# Side-chain substitutions in a minibinder against a CdiI domain

The target is a CdiI immunity protein domain-containing protein from Actinomycetes, of which the sequence studied may be a single domain. Its site combines aromatic and aliphatic side chains from strands and helices with an extended loop and scattered acidic residues.

Target sequence: MTTWFRTYYEDENLWLYFEADDEGWATRHVEVRGTDARPVTAASLEEVLHLRDHADPSAMDRYERQYGVLADAPLDGWQTQPQAAEISAEEFEQLWADARRILGGPN

Starting minibinder, 74 residues: MSYRRRRYGISPELNFLMRRLRELGRGEKFSLEQLEKMYERFEELLKTATPEQREDIERALRYLADYIEENFLQ

The predicted pose of the binder on its target:
């Protein structure tokens, strides 16, 4: 069962959104600034695993600069994090699509 | 291997702080205020850290202290 949730990172005014599998691993991650909702992260496990297995370290570094860093551990205790709440799959998908469009830039 | 999955869990906050530390190590610029805030957050997380998390957090604190001394306190 997939879970979609958010938390708030107060010191940087960032909303942290996660899609997590039933073991707690992040499969997609979005971060947006609380001031203007501008995305700063939109990373996926599928892309990260592909780069790990098929590309050199500089490709991963470029990916992380463009799309952010994906969690490399199960997410524990998210329910007690600031402003934690479950969100719908639809809400996550909209955040993901917008963030990927903005961070991917014009063609 | 650049992405290695850990077998123990971390909170969203600990995850975020570890990502900031990775960015610092790549040369991203952070203000002294940002680095001091990160240090404070790592110290707080250490109070409730599991044994597996403790080693990573202690390494992070040592790295931040050394970085601040070398770059801001000369």

All structures and outcomes are computed predictions, and none is a laboratory measurement. Each design is made from, and compared with, the best so far, called the template. Target residues are labelled as such, and all others belong to the binder.

Initially, the binder's N-terminal loop runs along target residues Ala71 to Asp76, while its first helix covers the strands and offers arginines to nearby carboxylates.

## Design 1

For binding to the target, Ser2 to Tyr with Tyr3 to Met is predicted to be strongly detrimental. In the template, Ser2 only grazes the surface, whereas Tyr3 lies against target Leu45, Val48, Leu49 and Arg52. Losing that ring is a plausible cause, although the variant cannot be placed reliably.

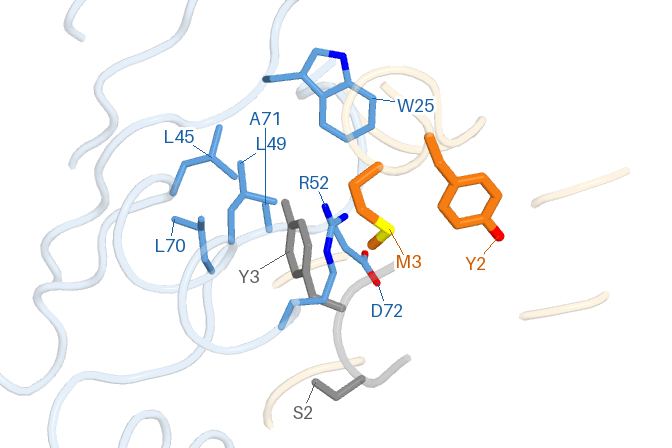
Ser2 to Tyr and Tyr3 to Met overlaid on the template pose near target Leu45, Leu49 and Arg52, with old side chains gray, new ones orange and target residues blue. The close-ups each come from a single predicted structure, whose polar contacts are dashed; the text follows the consensus of the predictions, so the two can differ.

## Design 2

The binder bearing Ile10 to Val, Pro12 to Ser and Arg26 to Lys falls far below the template in predicted binding. No dependable pose emerges. Pro12 originally nestles among target Phe18, Leu75 and Trp78, a hydrophobic setting that probably suits serine poorly. Shortening Ile10 or altering the Arg26 salt bridges to target Asp61 and Glu64 may also contribute.

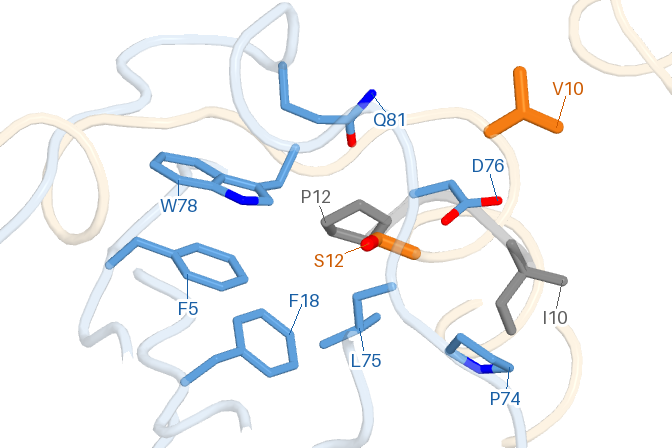
Ile10 to Val and Pro12 to Ser overlaid on the template pose near target Phe18, Pro74 and Trp78.

## Design 3

Combining Gly9 to Glu, Phe16 to Ile and Lys37 to Arg seems to help predicted binding. Glu9 gains packing against target Pro74 and Asp76, despite sharing the latter's charge, and Arg37 forms a salt bridge with target Asp11. Ile16 keeps only target Tyr9 from phenylalanine's broader footprint, which includes target Glu12 and Glu31. Removing a bulky ring from beside these acids may help, but no substitution is isolated. All three enter the template.

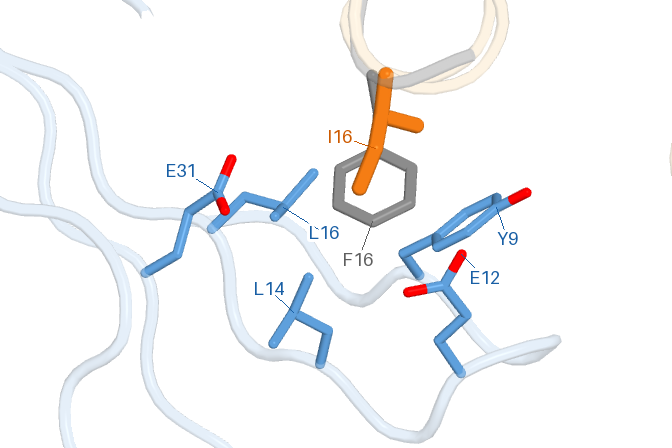
Phe16 to Ile beside target Tyr9, Glu12, Leu14, Leu16 and Glu31.

## Design 4

Together, Met1 to His, Arg5 to Lys and Arg22 to Met are expected to impair binding severely. Lys5 loses arginine's packing on target Trp25, while positions 1 and 22 give up already marginal contacts. The pose shifts, separating Glu9 from target Pro74 and Asp76. The tryptophan contact may therefore help position the loop.

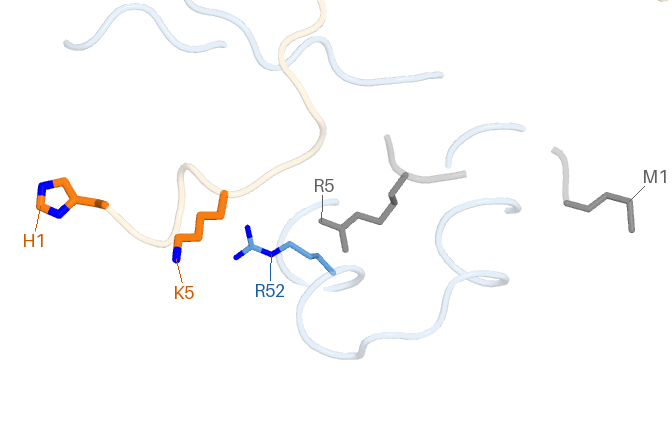
Met1 to His and Arg5 to Lys near target Arg52, with the old binder overlaid on the new pose.

## Design 5

Once Arg5 to Trp, Pro12 to Ser and Arg22 to Lys are in the sequence, predicted affinity is much lower. The complex is too uncertain to interpret. Serine again replaces the proline that meets target Phe18 and Trp78, suggesting that its rigid, nonpolar ring matters, though added bulk beside target Trp25 could also interfere.

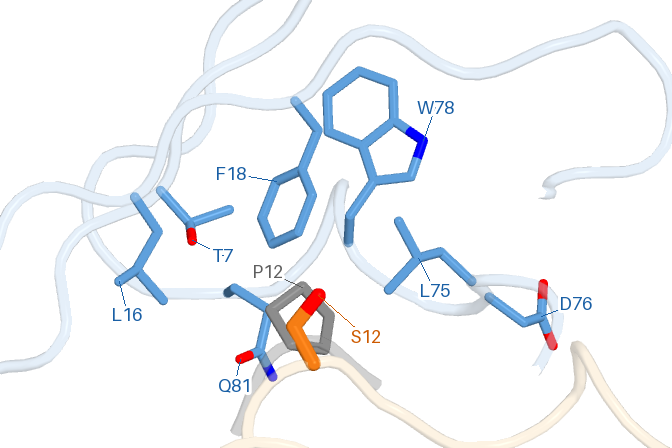
Pro12 to Ser overlaid on the template pose near target Phe18, Trp78 and Gln81.

## Design 6

For modelled binding, Ser11 to Arg with Glu13 to Lys is highly detrimental. In the template, Ser11 brushes target Leu75, Asp76 and Gln81, while Glu13 rests on target Tyr9 and hydrogen-bonds through its backbone to target Gln81. Two long cationic residues may destabilize the start of the helix, but there is no reliable pose to confirm this.

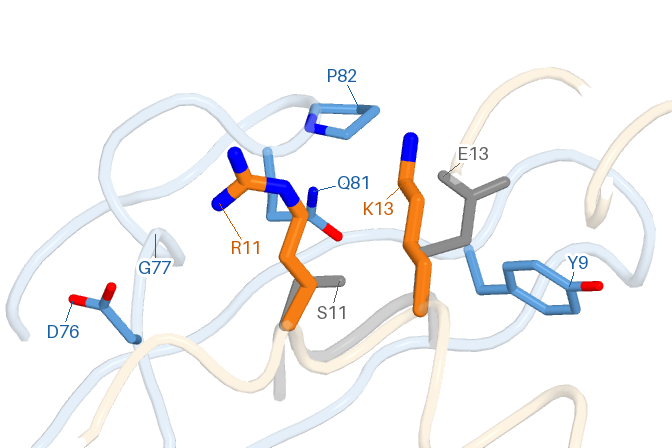
Ser11 to Arg and Glu13 to Lys overlaid on the template pose near target Tyr9, Asp76 and Gln81.

## Design 7

The binder bearing Tyr8 to Leu, Ile10 to Trp and Arg20 to Lys is predicted to underperform the template greatly. Its placement is unresolved. Tyr8 makes little contact, but Ile10 pairs its backbone with target Pro74 and Asp76, an arrangement that an indole might crowd. The Arg20 salt bridge to target Glu12 is also at stake.

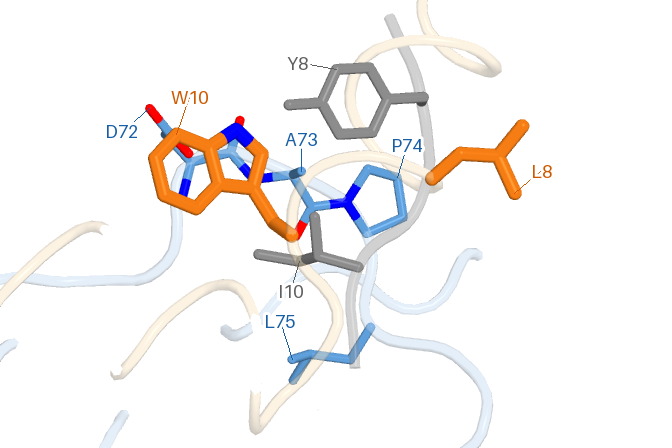
Tyr8 to Leu and Ile10 to Trp overlaid on the template pose along target Asp72 to Leu75.

## Design 8

Introducing Met1 to Trp, Ser11 to Tyr and Arg20 to His seems to hurt predicted binding badly. No convincing complex forms. Large aromatics replace two lightly contacting residues, and histidine, short and mostly neutral, is unlikely to reproduce arginine's pairing with target Glu12.

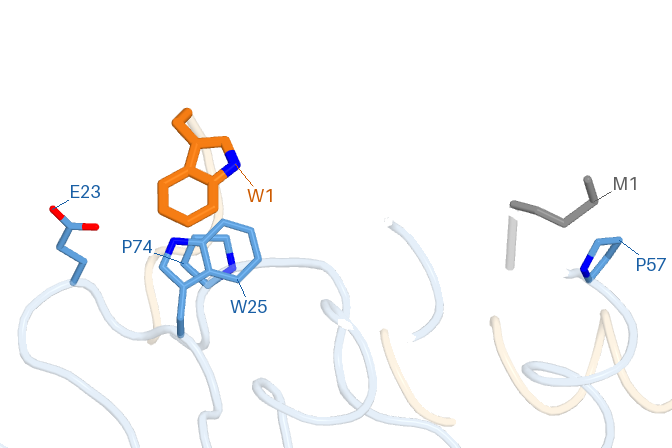
Met1 to Trp overlaid on the template pose near target Glu23, Trp25, Pro57 and Pro74.

## Design 9

Tyr3 to Arg, Ile10 to Lys and Arg20 to Ala are together computed to impair binding sharply. The variant has no trustworthy pose. Charges replace side chains that pack against target Leu45, Val48 and Ala73, and alanine cannot form a salt bridge with target Glu12. Any of these could account for the decline.

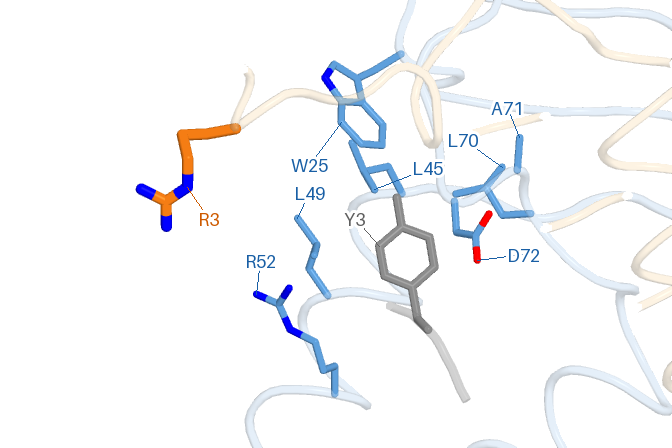
Tyr3 to Arg overlaid on the template pose near target Leu45, Leu49 and Arg52.

## Design 10

With Ser11 to Glu, Glu13 to Asp and Arg20 to Glu in place, expected affinity is far lower. Although the new geometry is uncertain, repulsion is a reasonable inference, since carboxylates now occupy positions that face target Asp76 and Glu12 in the template.

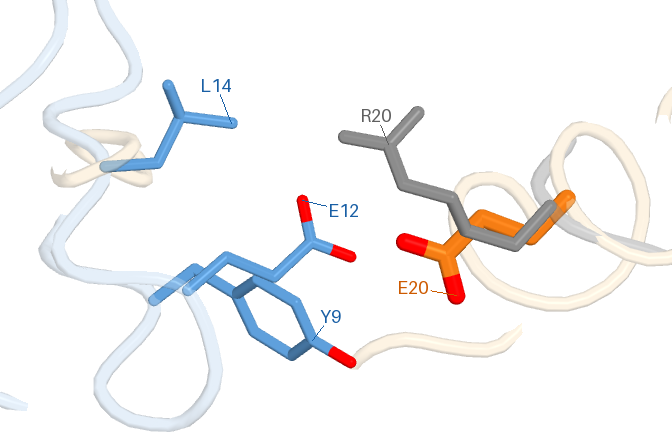
Arg20 to Glu overlaid on the template pose near target Tyr9, Glu12 and Leu14.

## Design 11

For predicted binding, Tyr3 to Trp, Arg5 to Val and Arg6 to Trp are jointly very detrimental. The binder finds no well-defined placement. Replacing Arg6 removes the charge that pairs with target Asp72, and two indoles may disturb the loop's backbone hydrogen bond to that same residue.

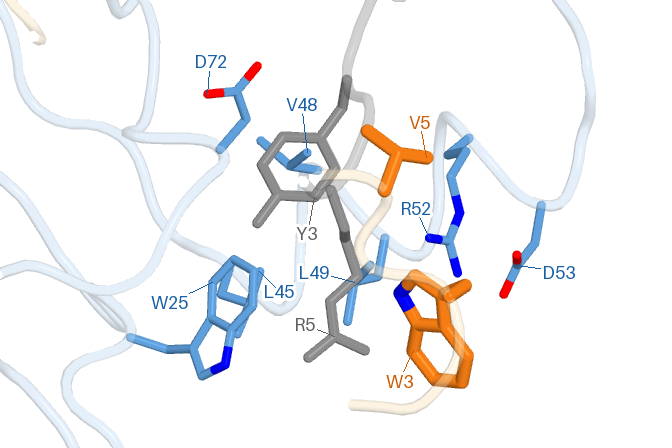
Tyr3 to Trp and Arg5 to Val overlaid on the template pose near target Trp25, Leu45 and Leu49.

## Design 12

The binder bearing Ile16 to Val and Arg19 to Ile outperforms the template in predicted binding. Val16 retains target Tyr9 and adds target Leu16. Ile19 still packs against target Val69 but forfeits a hydrogen bond to its backbone and a salt bridge to target Glu31. Compact nonpolar side chains may let the helix settle better without the cost of desolvating arginine. Both substitutions are carried forward.

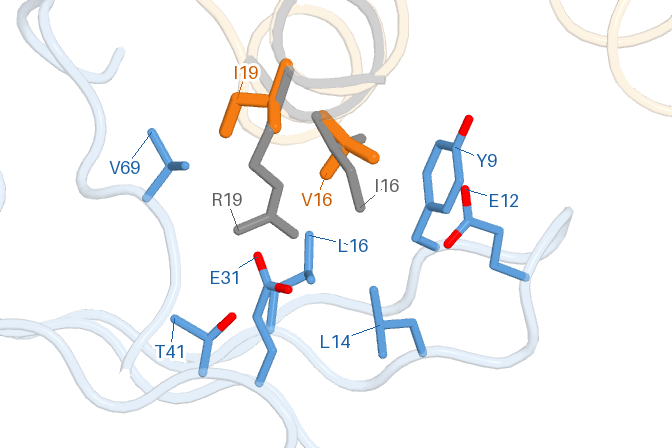
Ile16 to Val and Arg19 to Ile beside target Tyr9, Leu16, Glu31 and Val69.

## Design 13

Combining Ile10 to Met, Glu13 to Ser and Glu23 to Gln appears to help modelled binding. Met10 preserves the backbone pairing, Ser13 adds a hydrogen bond to target Gln81, and position 23 remains without lasting contact. Elsewhere, Arg41 gains a salt bridge to target Asp11. Shedding two negative charges may also suit this acidic surface. This design becomes the template.

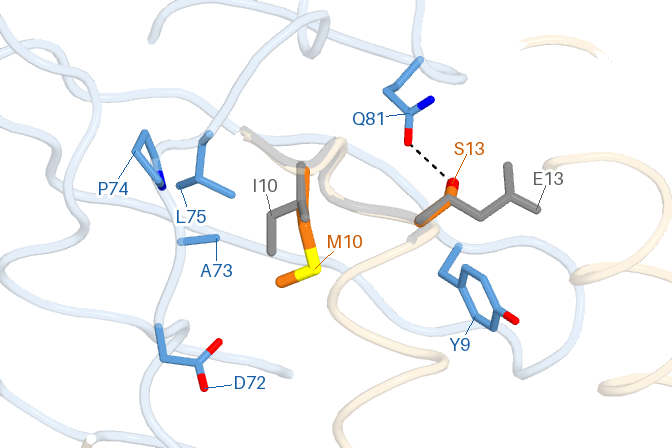
Ile10 to Met and Glu13 to Ser beside target Tyr9, Ala73, Pro74 and Gln81.

## Design 14

Together, Arg5 to Val, Arg22 to His and Arg26 to Asp are predicted to impair binding. Val5 keeps contact with target Trp25, but both salt bridges to target Glu64 disappear. His22 offers a hydrogen bond instead, and Asp26 brings a like charge close. Poorer charge complementarity is the likely explanation.

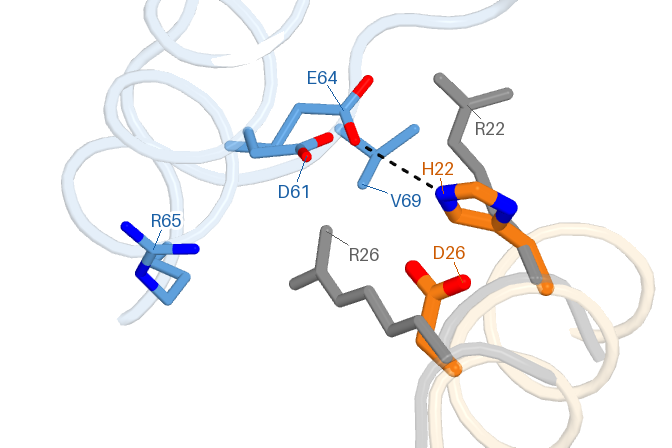
Arg22 to His and Arg26 to Asp beside target Asp61, Glu64, Arg65 and Val69.

## Design 15

Once Arg5 to Glu, Ser11 to Gly and Ile19 to Arg are present, computed affinity is much lower. Arg19 recovers its salt bridge to target Glu31, but Glu5 scarcely reaches target Trp25. Arg6 and Met10 also lose backbone hydrogen bonds to target Asp72 and Asp76, respectively. A loosened loop, perhaps encouraged by glycine's flexibility, may explain the loss.

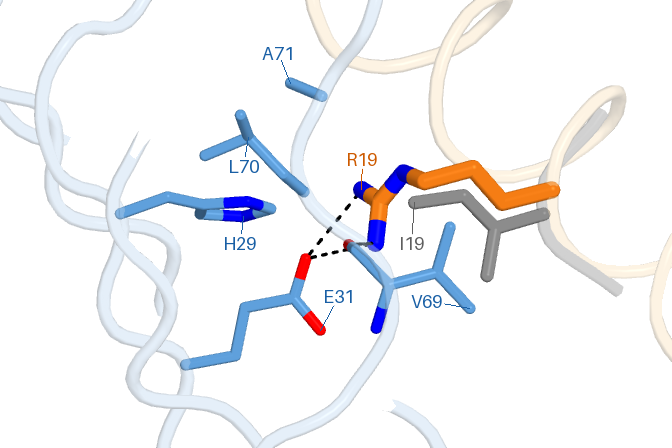
Ile19 to Arg beside target His29, Glu31 and Val69.

## Design 16

For binding to the target, Tyr3 to Leu with Arg4 to Ile is predicted to be detrimental. Position 4 stays peripheral, whereas Leu3 retains target Leu49 but loses target Leu45, Val48 and Asp72. Hydrophobicity alone seems insufficient without the reach of tyrosine's ring.

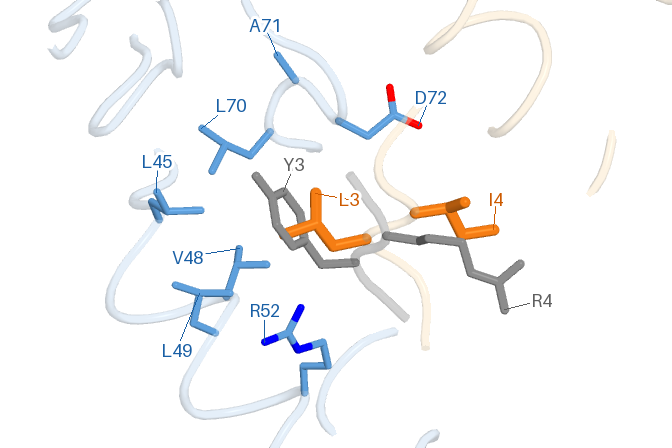
Tyr3 to Leu and Arg4 to Ile beside target Leu45, Val48, Leu49 and Asp72.

## What the predictions favor

Design 13 is the best overall, with a confidently modelled interface and far better predicted binding than the starting binder. It accumulates the substitutions of designs 3, 12 and 13.

Final sequence: MSYRRRRYEMSPSLNVLMIRLRQLGRGEKFSLEQLERMYERFEELLKTATPEQREDIERALRYLADYIEENFLQ

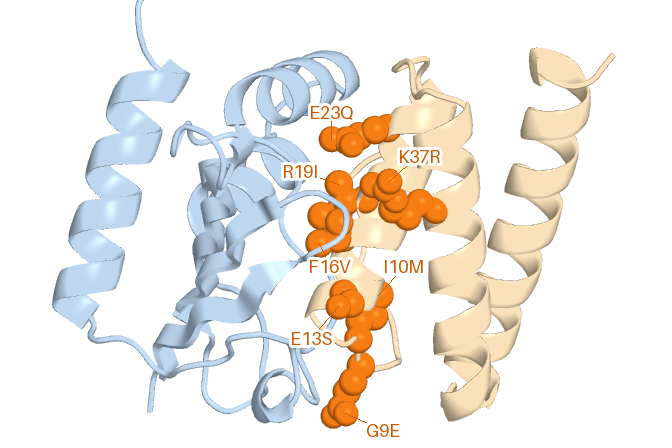
The final complex, with the target pale blue, the binder pale orange and side chains that differ from the start as orange spheres.

Because substitutions always occur in groups, preferences at single positions remain inferences. In the loop, the predictions favor Tyr3 against the target's helical leucines, Arg5 on target Trp25 and Arg6 paired with target Asp72. Methionine or isoleucine at position 10 supports the backbone pairing.

Along the first helix, they favor Pro12 against target Phe18 and Trp78, a small hydrogen-bonding residue at 13, and compact aliphatic residues at 16 and 19. Arginines around this core meet the target's acids: Arg20 faces target Glu12, Arg22 and Arg26 face target Glu64, and Arg37 and Arg41 face target Asp11.

The predictions disfavor replacing Tyr3 or Pro12, placing tryptophan in the loop, exchanging Ser11 for bulky residues or glycine, and putting acids at 20 or 26. A close nonpolar fit and intact backbone pairing appear to matter more than an extra salt bridge at position 19.